# Fitting a minibinder to the helices of a STAS/SEC14 protein

A phenylalanine at the start of a helix marked the binding site on the target, a STAS/SEC14 domain-containing protein from Polyangium. From that ring, a largely hydrophobic strip ran along the helix, bordered by arginine and lysine side chains.

Target sequence: MDDTWERVGTHWNRFEAPDLLHTRAVGPISRDEFATALDVIELHAKQGPIFWLVDLTHLDGIAPEARRLLSERDARAFLRGIVLIGGGFSQRVLATLAIKAVRLFWRHKTHVPFVFLADEREARAWIEAERRARPGPHASAGQRADGAAGKEL

Starting minibinder, 93 residues: SNLDANGRASATEELIVPDPDGDDGGDREYHLKIRLEYDAATRTFLLSVRKTDADGNVKDRSKTVPQEPDQDIDDPDFLTPPLDHLEELIYAN

Folding the sequences together gives this model.
Amino acid sequence: MDDTWERVGTHWNRFEAPDLLHTRAVGPISRDEFATALDVIELHAKQGPIFWLVDLTHLDGIAPEARRLLSERDARAFLRGIVLIGGGFSQRVLATLAIKAVRLFWRHKTHVPFVFLADEREARAWIEAERRARPGPHASAGQRADGAAGKEL
Amino acid sequence: SNLDANGRASATEELIVPDPDGDDGGDREYHLKIRLEYDAATRTFLLSVRKTDADGNVKDRSKTVPQEPDQDIDDPDFLTPPLDHLEELIYAN
């Protein structure tokens, strides 16, 4: 129930609490569909930036107007990492260029890291490693309590 | 999986980026036409950029980038080396 896939046009979004939006792109992405994903990210990033996991396997394009939204929305302030999986040559070129458009506009400010990984398993491992290296505001208190308990013995 | 029968792949994409020096309400933009070509026989990429500024001036740049020796087309970072040169081509004199 909480981690339910929601359809946006032909695409699928699933927010995975507390800090991950998982998108499966199917067909071309319109400006409004891209904006919907960013709206979800911005909503959940009020308490700290979140991860975006994007499956490119069935992506057929991104509307030119949509490619500007990351810079117009200042999305780098709401994203702590973008992980891209799947896709062939054309989809990976397209996704890389969309992300680099943000860097071209905002290169003298903090930029969002992005990475291509082979599959969802590797993507989730990368995200977990990032959570451990830089715990966000969503990190649970249990992670540190267990480590501290054994030190005095 | 996107290689043709001759072991080649290509993609052409367009970006519209704001002019960093423009301050007329942010309306001035550069148009970029970007093409990346790959040839498996030579294990090389050709990255090409056409930049058209708001006044219609066109600047073309290209760069040949070798494939990393121990990568193949299925590696997740296969396209990172050629596309890391994109800013160089956009901002070259």

All structures and binding effects here came from computer modelling, and none was measured. Each mutant was made from and compared with the baseline, the best design up to that point.

At the start, two binder strands and a loop surrounded that phenylalanine, Phe89. The first strand continued past target Leu97 toward Phe105, while the binder's helix lay against target Thr96, Lys100 and Leu104.

## Along the hydrophobic strip

The swaps I16Y and L83Q together decreased predicted affinity sharply. Binder Ile16, on the first strand, had only grazed target Arg68 and Phe105, whereas Leu83, on the binder's helix, had rested against target Thr96. A polar glutamine may have suited that packing poorly, but the mutant could not be placed reliably, and neither swap was tested alone.

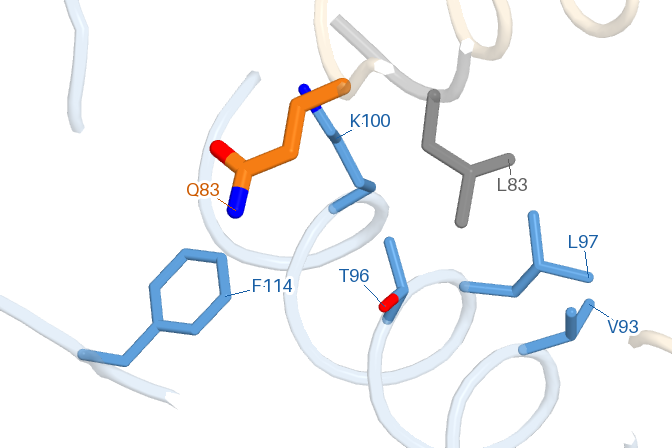
L83Q beside target Val93, Thr96, Leu97 and Lys100, with the old side chain gray, the new one orange and target residues blue. Only one of the repeated predictions is pictured each time, with dashes for its possible hydrogen bonds; the discussion ignores those that don't recur across predictions.

Pairing P18A with L79R was predicted to be very harmful. On the binder, first-strand Pro18 had touched target Phe105, and loop residue Leu79 had lain against target Phe89, Arg92 and Val93. Alanine offered less surface, and arginine might have been repelled by Arg92, although no trustworthy complex emerged to support either idea.

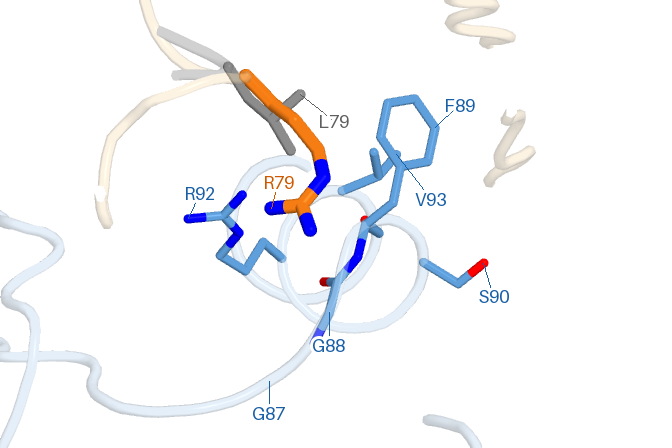
L79R, overlaid on the earlier design's pose, near target Phe89, Arg92 and Val93.

I90A was predicted to be harmless, though it brought no gain and was not kept. Ile90, on the binder's helix, had packed against target Leu104, and alanine made no lasting contact. The loss was probably tolerable because binder Val17, Glu87 and Tyr91 also covered that leucine.

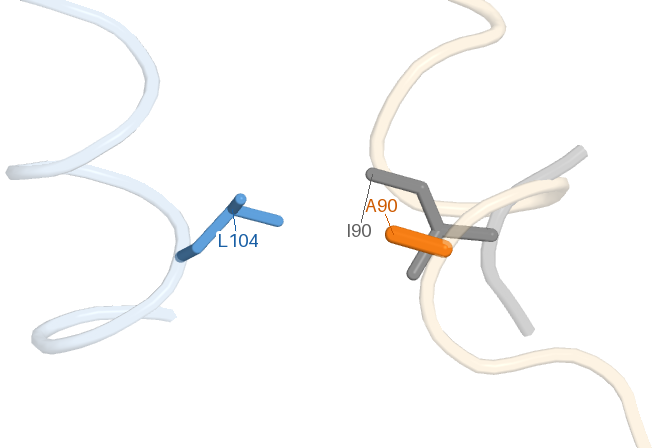
I90A next to target Leu104.

The predicted effect of L36E was strongly negative. Leu36, on the binder's second strand, had pressed against target Phe89. The mutant had no dependable placement, plausibly because a carboxylate is costly to remove from water and gains little from a phenyl ring.

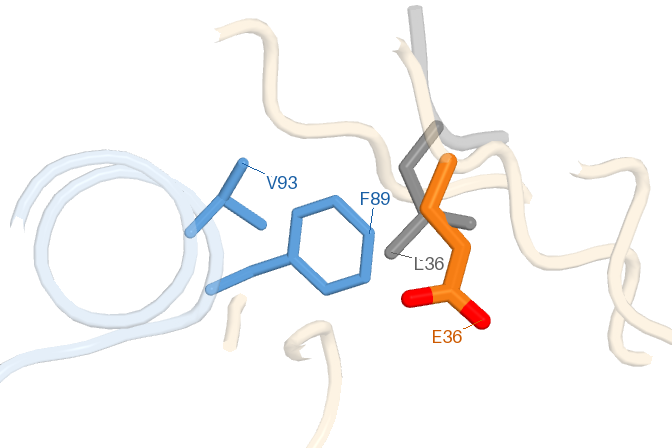
L36E, superimposed on the earlier pose, with target Phe89 and Val93.

## The strands facing the target

With E13Q, predicted affinity increased, and this mutant became the baseline. Binder Glu13, on the first strand, had formed a salt bridge with target Arg67. Glutamine instead hydrogen-bonded to the backbone of target Ile62, while still packing against Leu94 and Leu97. Nearby, the backbone hydrogen bond to Arg67 passed from binder Glu14 to Ile16. An amide can donate a hydrogen bond, which a carboxylate cannot, and its neutrality may have suited the neighbouring leucines.

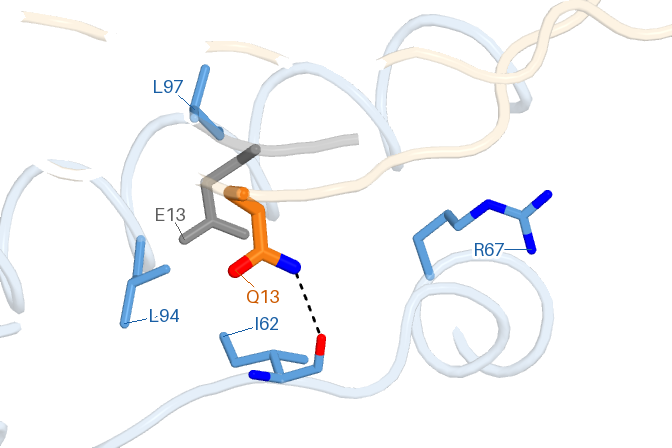
E13Q among target Ile62, Arg67, Leu94 and Leu97.

L36R caused a large decrease in predicted affinity. The binder again lost the leucine that had met target Phe89, and its position became uncertain. Since both charges fared badly here, the likely problem was placing any charge in a hydrophobic spot.

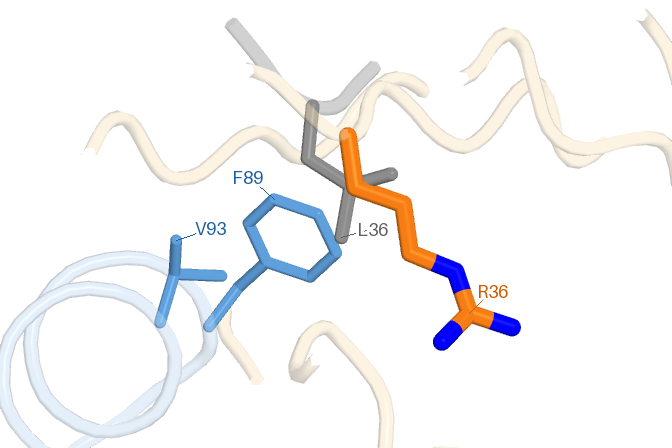
L36R, laid over the earlier pose, beside target Phe89 and Val93.

## The loop beside target Arg92

Together, L79E and T80L were predicted to be harmful. In the binder's loop, Glu79 gave up leucine's contacts with target Phe89, Arg92 and Val93. Leu80 took over all of them and added target Thr96, although threonine had held no stable contact there. This replacement packing apparently fell short, perhaps because binder Ala11 also lost target Phe89 and binder Leu15 lost target Leu97.

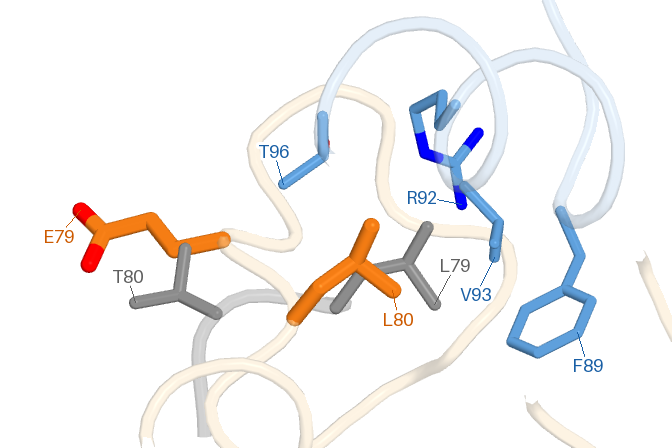
T80L and L79E with target Phe89, Arg92, Val93 and Thr96.

I34V with D77S had a positive predicted effect, and both swaps entered the baseline. On the binder's second strand, the smaller Val34 preserved isoleucine's packing against target Leu97. In its loop, Asp77 had brushed target Arg92, while Ser77 had no consistent partner. Binder Leu15 also traded target Ala101 for Arg67, which binder Ile16 released. These contacts did not explain the gain or show which swap supplied it.

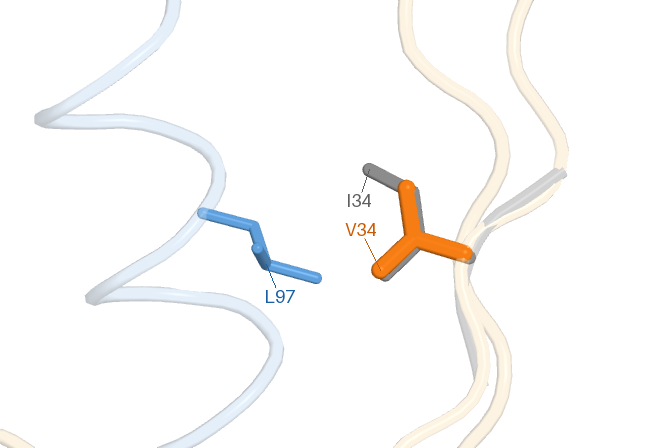
I34V against target Leu97.

Predicted affinity decreased with F78Q. Phe78, in the binder's loop, had packed against target Phe89, and glutamine found no steady partner. Binder Leu79 also slipped off target Val93. Losing the contact between aromatic rings probably mattered in this version of the loop.

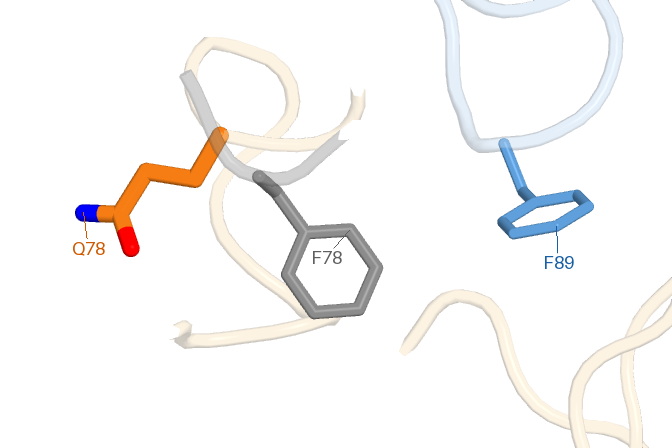
F78Q beside target Phe89.

## The first strand and its neighbours

Combining Q13E and I16F left predicted affinity essentially unchanged, so the baseline stood. Binder Glu13 recovered its salt bridge to target Arg67 in place of the bond to Ile62. Binder Ile16 had by now been packing against target Pro64, whereas Phe16 only skimmed Pro64, Arg68, Ala101 and Phe105. Undoing E13Q might have been expected to cost something. Phe16 or the intervening swaps may have compensated, but the contacts did not show how.

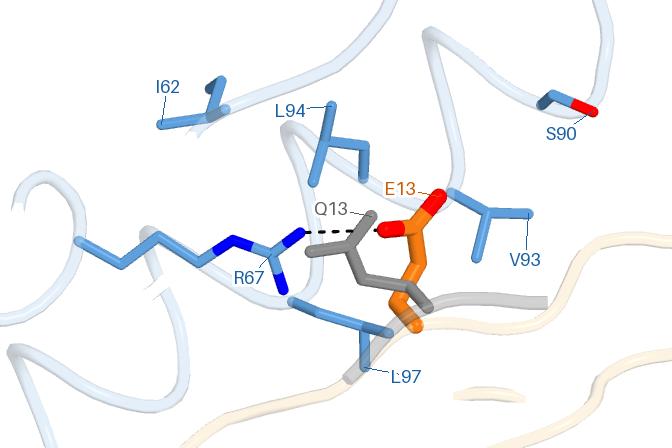
Q13E with target Ile62, Arg67, Leu94 and Leu97.

The mutant carrying A11L and E87D had a negative predicted effect. Binder Ala11 had fitted against target Phe89, Ser90 and Val93, and leucine reached Leu94 but lost Phe89. On the binder's helix, the shorter Asp87 scarcely reached target Leu104, where glutamate had packed. Either extra bulk on the strand or reduced reach from the helix could have been responsible.

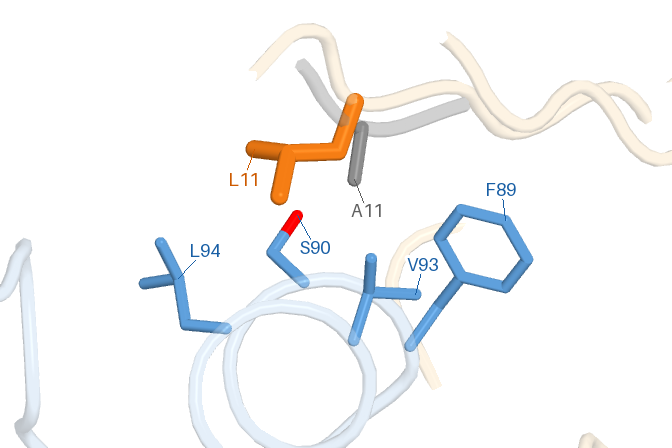
A11L among target Phe89, Ser90, Val93 and Leu94.

S10V was predicted to be neutral and was not carried forward. Serine and valine at this first-strand position both made only glancing contact with target Phe89 and Ser90. Side chains alternate between the faces of a strand, so with binder Ala9 and Ala11 facing the target, residue 10 probably pointed away.

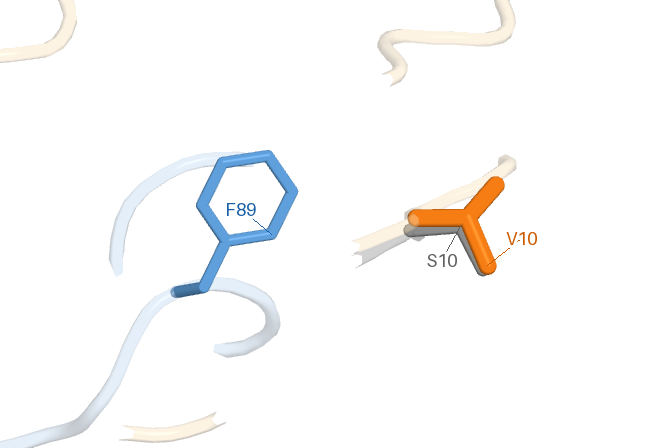
S10V near target Phe89.

Introducing P18F and V34F decreased predicted affinity steeply. Binder Pro18 had nestled against target Leu104 and Phe105, and binder Val34 against target Leu97. The large rings may have overfilled these spaces, but without a reliable bound structure neither could be singled out.

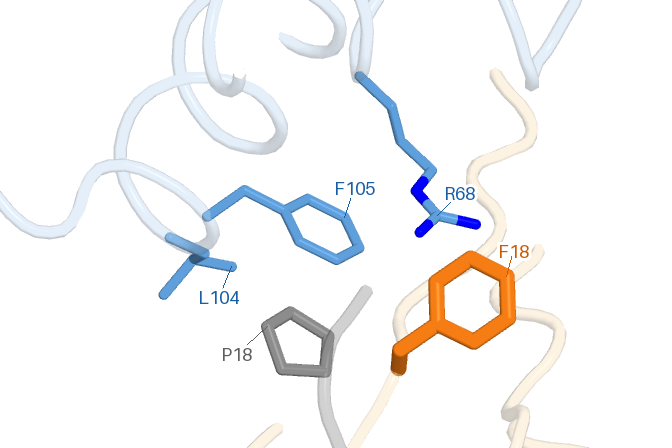
P18F, overlaid on the earlier pose, with target Arg68, Leu104 and Phe105.

A11F plus P18Y was predicted to be severely harmful. Binder Phe11 kept alanine's contacts and added target Leu94. Binder Tyr18 hydrogen-bonded to target Arg68 and retained Phe105, but left Leu104. Elsewhere, binder Asn2 lost its hydrogen bond to the backbone of target Phe89, and binder Asp84 lost its salt bridge to target Lys100. The rings may have gained local contacts at the expense of the overall fit.

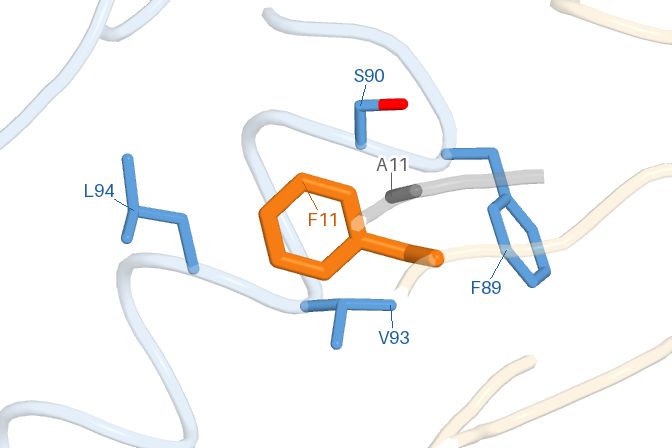
A11F beside target Phe89, Ser90, Val93 and Leu94.

For I16L with L36A, the predicted effect was strongly negative. Binder Leu16 packed against target Pro64 as isoleucine had, while binder Ala36 touched target Val93 instead of Phe89. Binder Asn2 also lost its hold on Phe89. Although not isolated here, shortening Leu36 seemed the likelier cause, given the earlier swaps at that position.

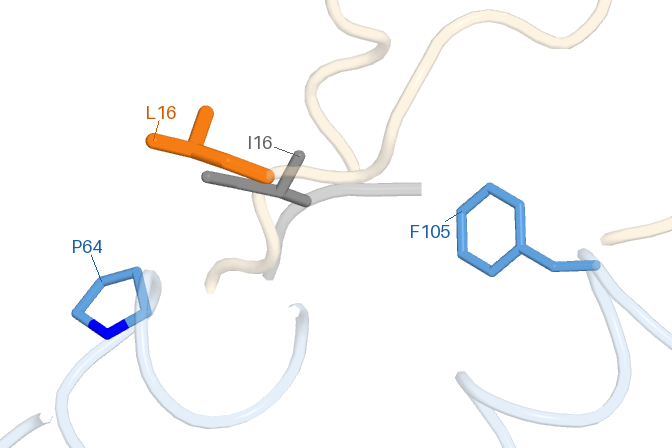
I16L with target Pro64 and Phe105.

## The two ends of the site

Predicted affinity decreased when L15M was combined with E87A. On the binder's first strand, Met15 kept target Leu97 but exchanged Arg67 for Ala101. On its helix, Ala87 still touched target Leu104. However, binder Val17 and Pro18 both lost that leucine, and binder Leu86 lost target Lys100, suggesting a poorer fit at this end.

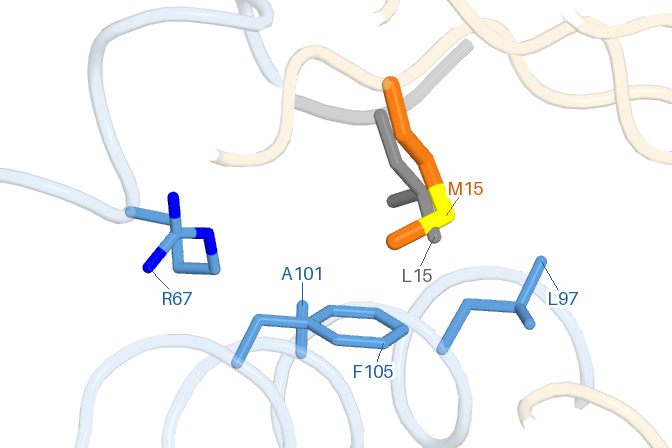
L15M among target Arg67, Leu97, Ala101 and Phe105.

F78Q and L79E together were predicted to be helpful, and both joined the baseline. The original hydrophobic pair in the binder's loop had packed against target Phe89. Now Gln78 made a backbone hydrogen bond to target Arg92, and Glu79 lightly touched target Phe116. Binder Pro76 and Ser77 gained target Gly86 and Leu117, respectively. Phe45, on the binder's third strand, met Phe89 as binder Ala11 and Tyr38 left it.

F78Q alone had decreased predicted affinity, as had L79E alongside T80L. Changing both neighbours may have let the loop settle into a different arrangement, with another ring covering Phe89.

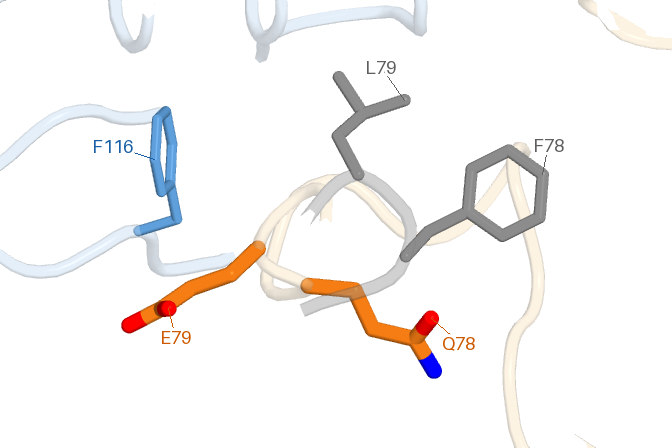
L79E and F78Q near target Phe116, with the old binder laid onto the new pose.

## The whole interface

The best design combined E13Q, I34V, D77S, F78Q and L79E. Its predicted affinity was far above that of the start, and its interface was modelled with confidence.

Final sequence: SNLDANGRASATQELIVPDPDGDDGGDREYHLKVRLEYDAATRTFLLSVRKTDADGNVKDRSKTVPQEPDQDIDDPSQETPPLDHLEELIYAN

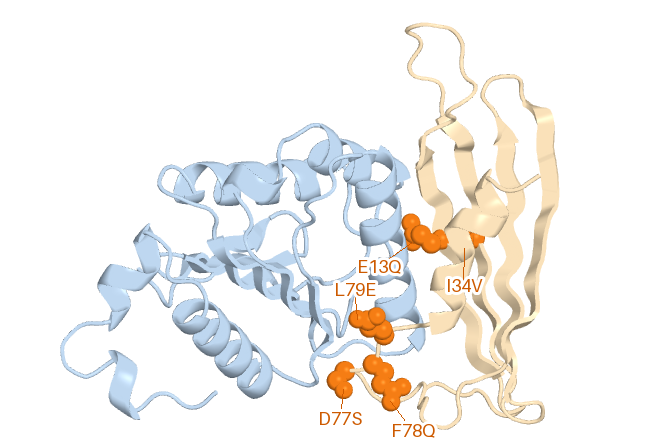
The whole final complex, with the target pale blue, the binder pale orange and side chains that differ from the start as orange spheres.

The predictions favored hydrophobic cover for target Phe89, most clearly from binder Leu36, joined by Ala9, Phe45 and Ile73. Along the target's helix, they favored compact binder side chains: alanine at 11, proline at 18 and a branched aliphatic residue at 34. Neutral Gln13 suited the spot beside target Ile62, although glutamate was tolerated alongside Phe16. The preferred binder also retained Leu15 and Leu83 against target Leu97, Asp84 paired with target Lys100, and Glu87 against target Leu104. In the loop, polar residues at 78 and 79 were favored as a pair, with backbone hydrogen bonds holding target Arg92.

The choices to avoid, by these predictions, were a charge at binder position 36 and, less certainly because they came in paired swaps, alanine at 36, bulky side chains at 11, 18 or 34, arginine at 79, glutamine at 83 and shorter side chains at 87.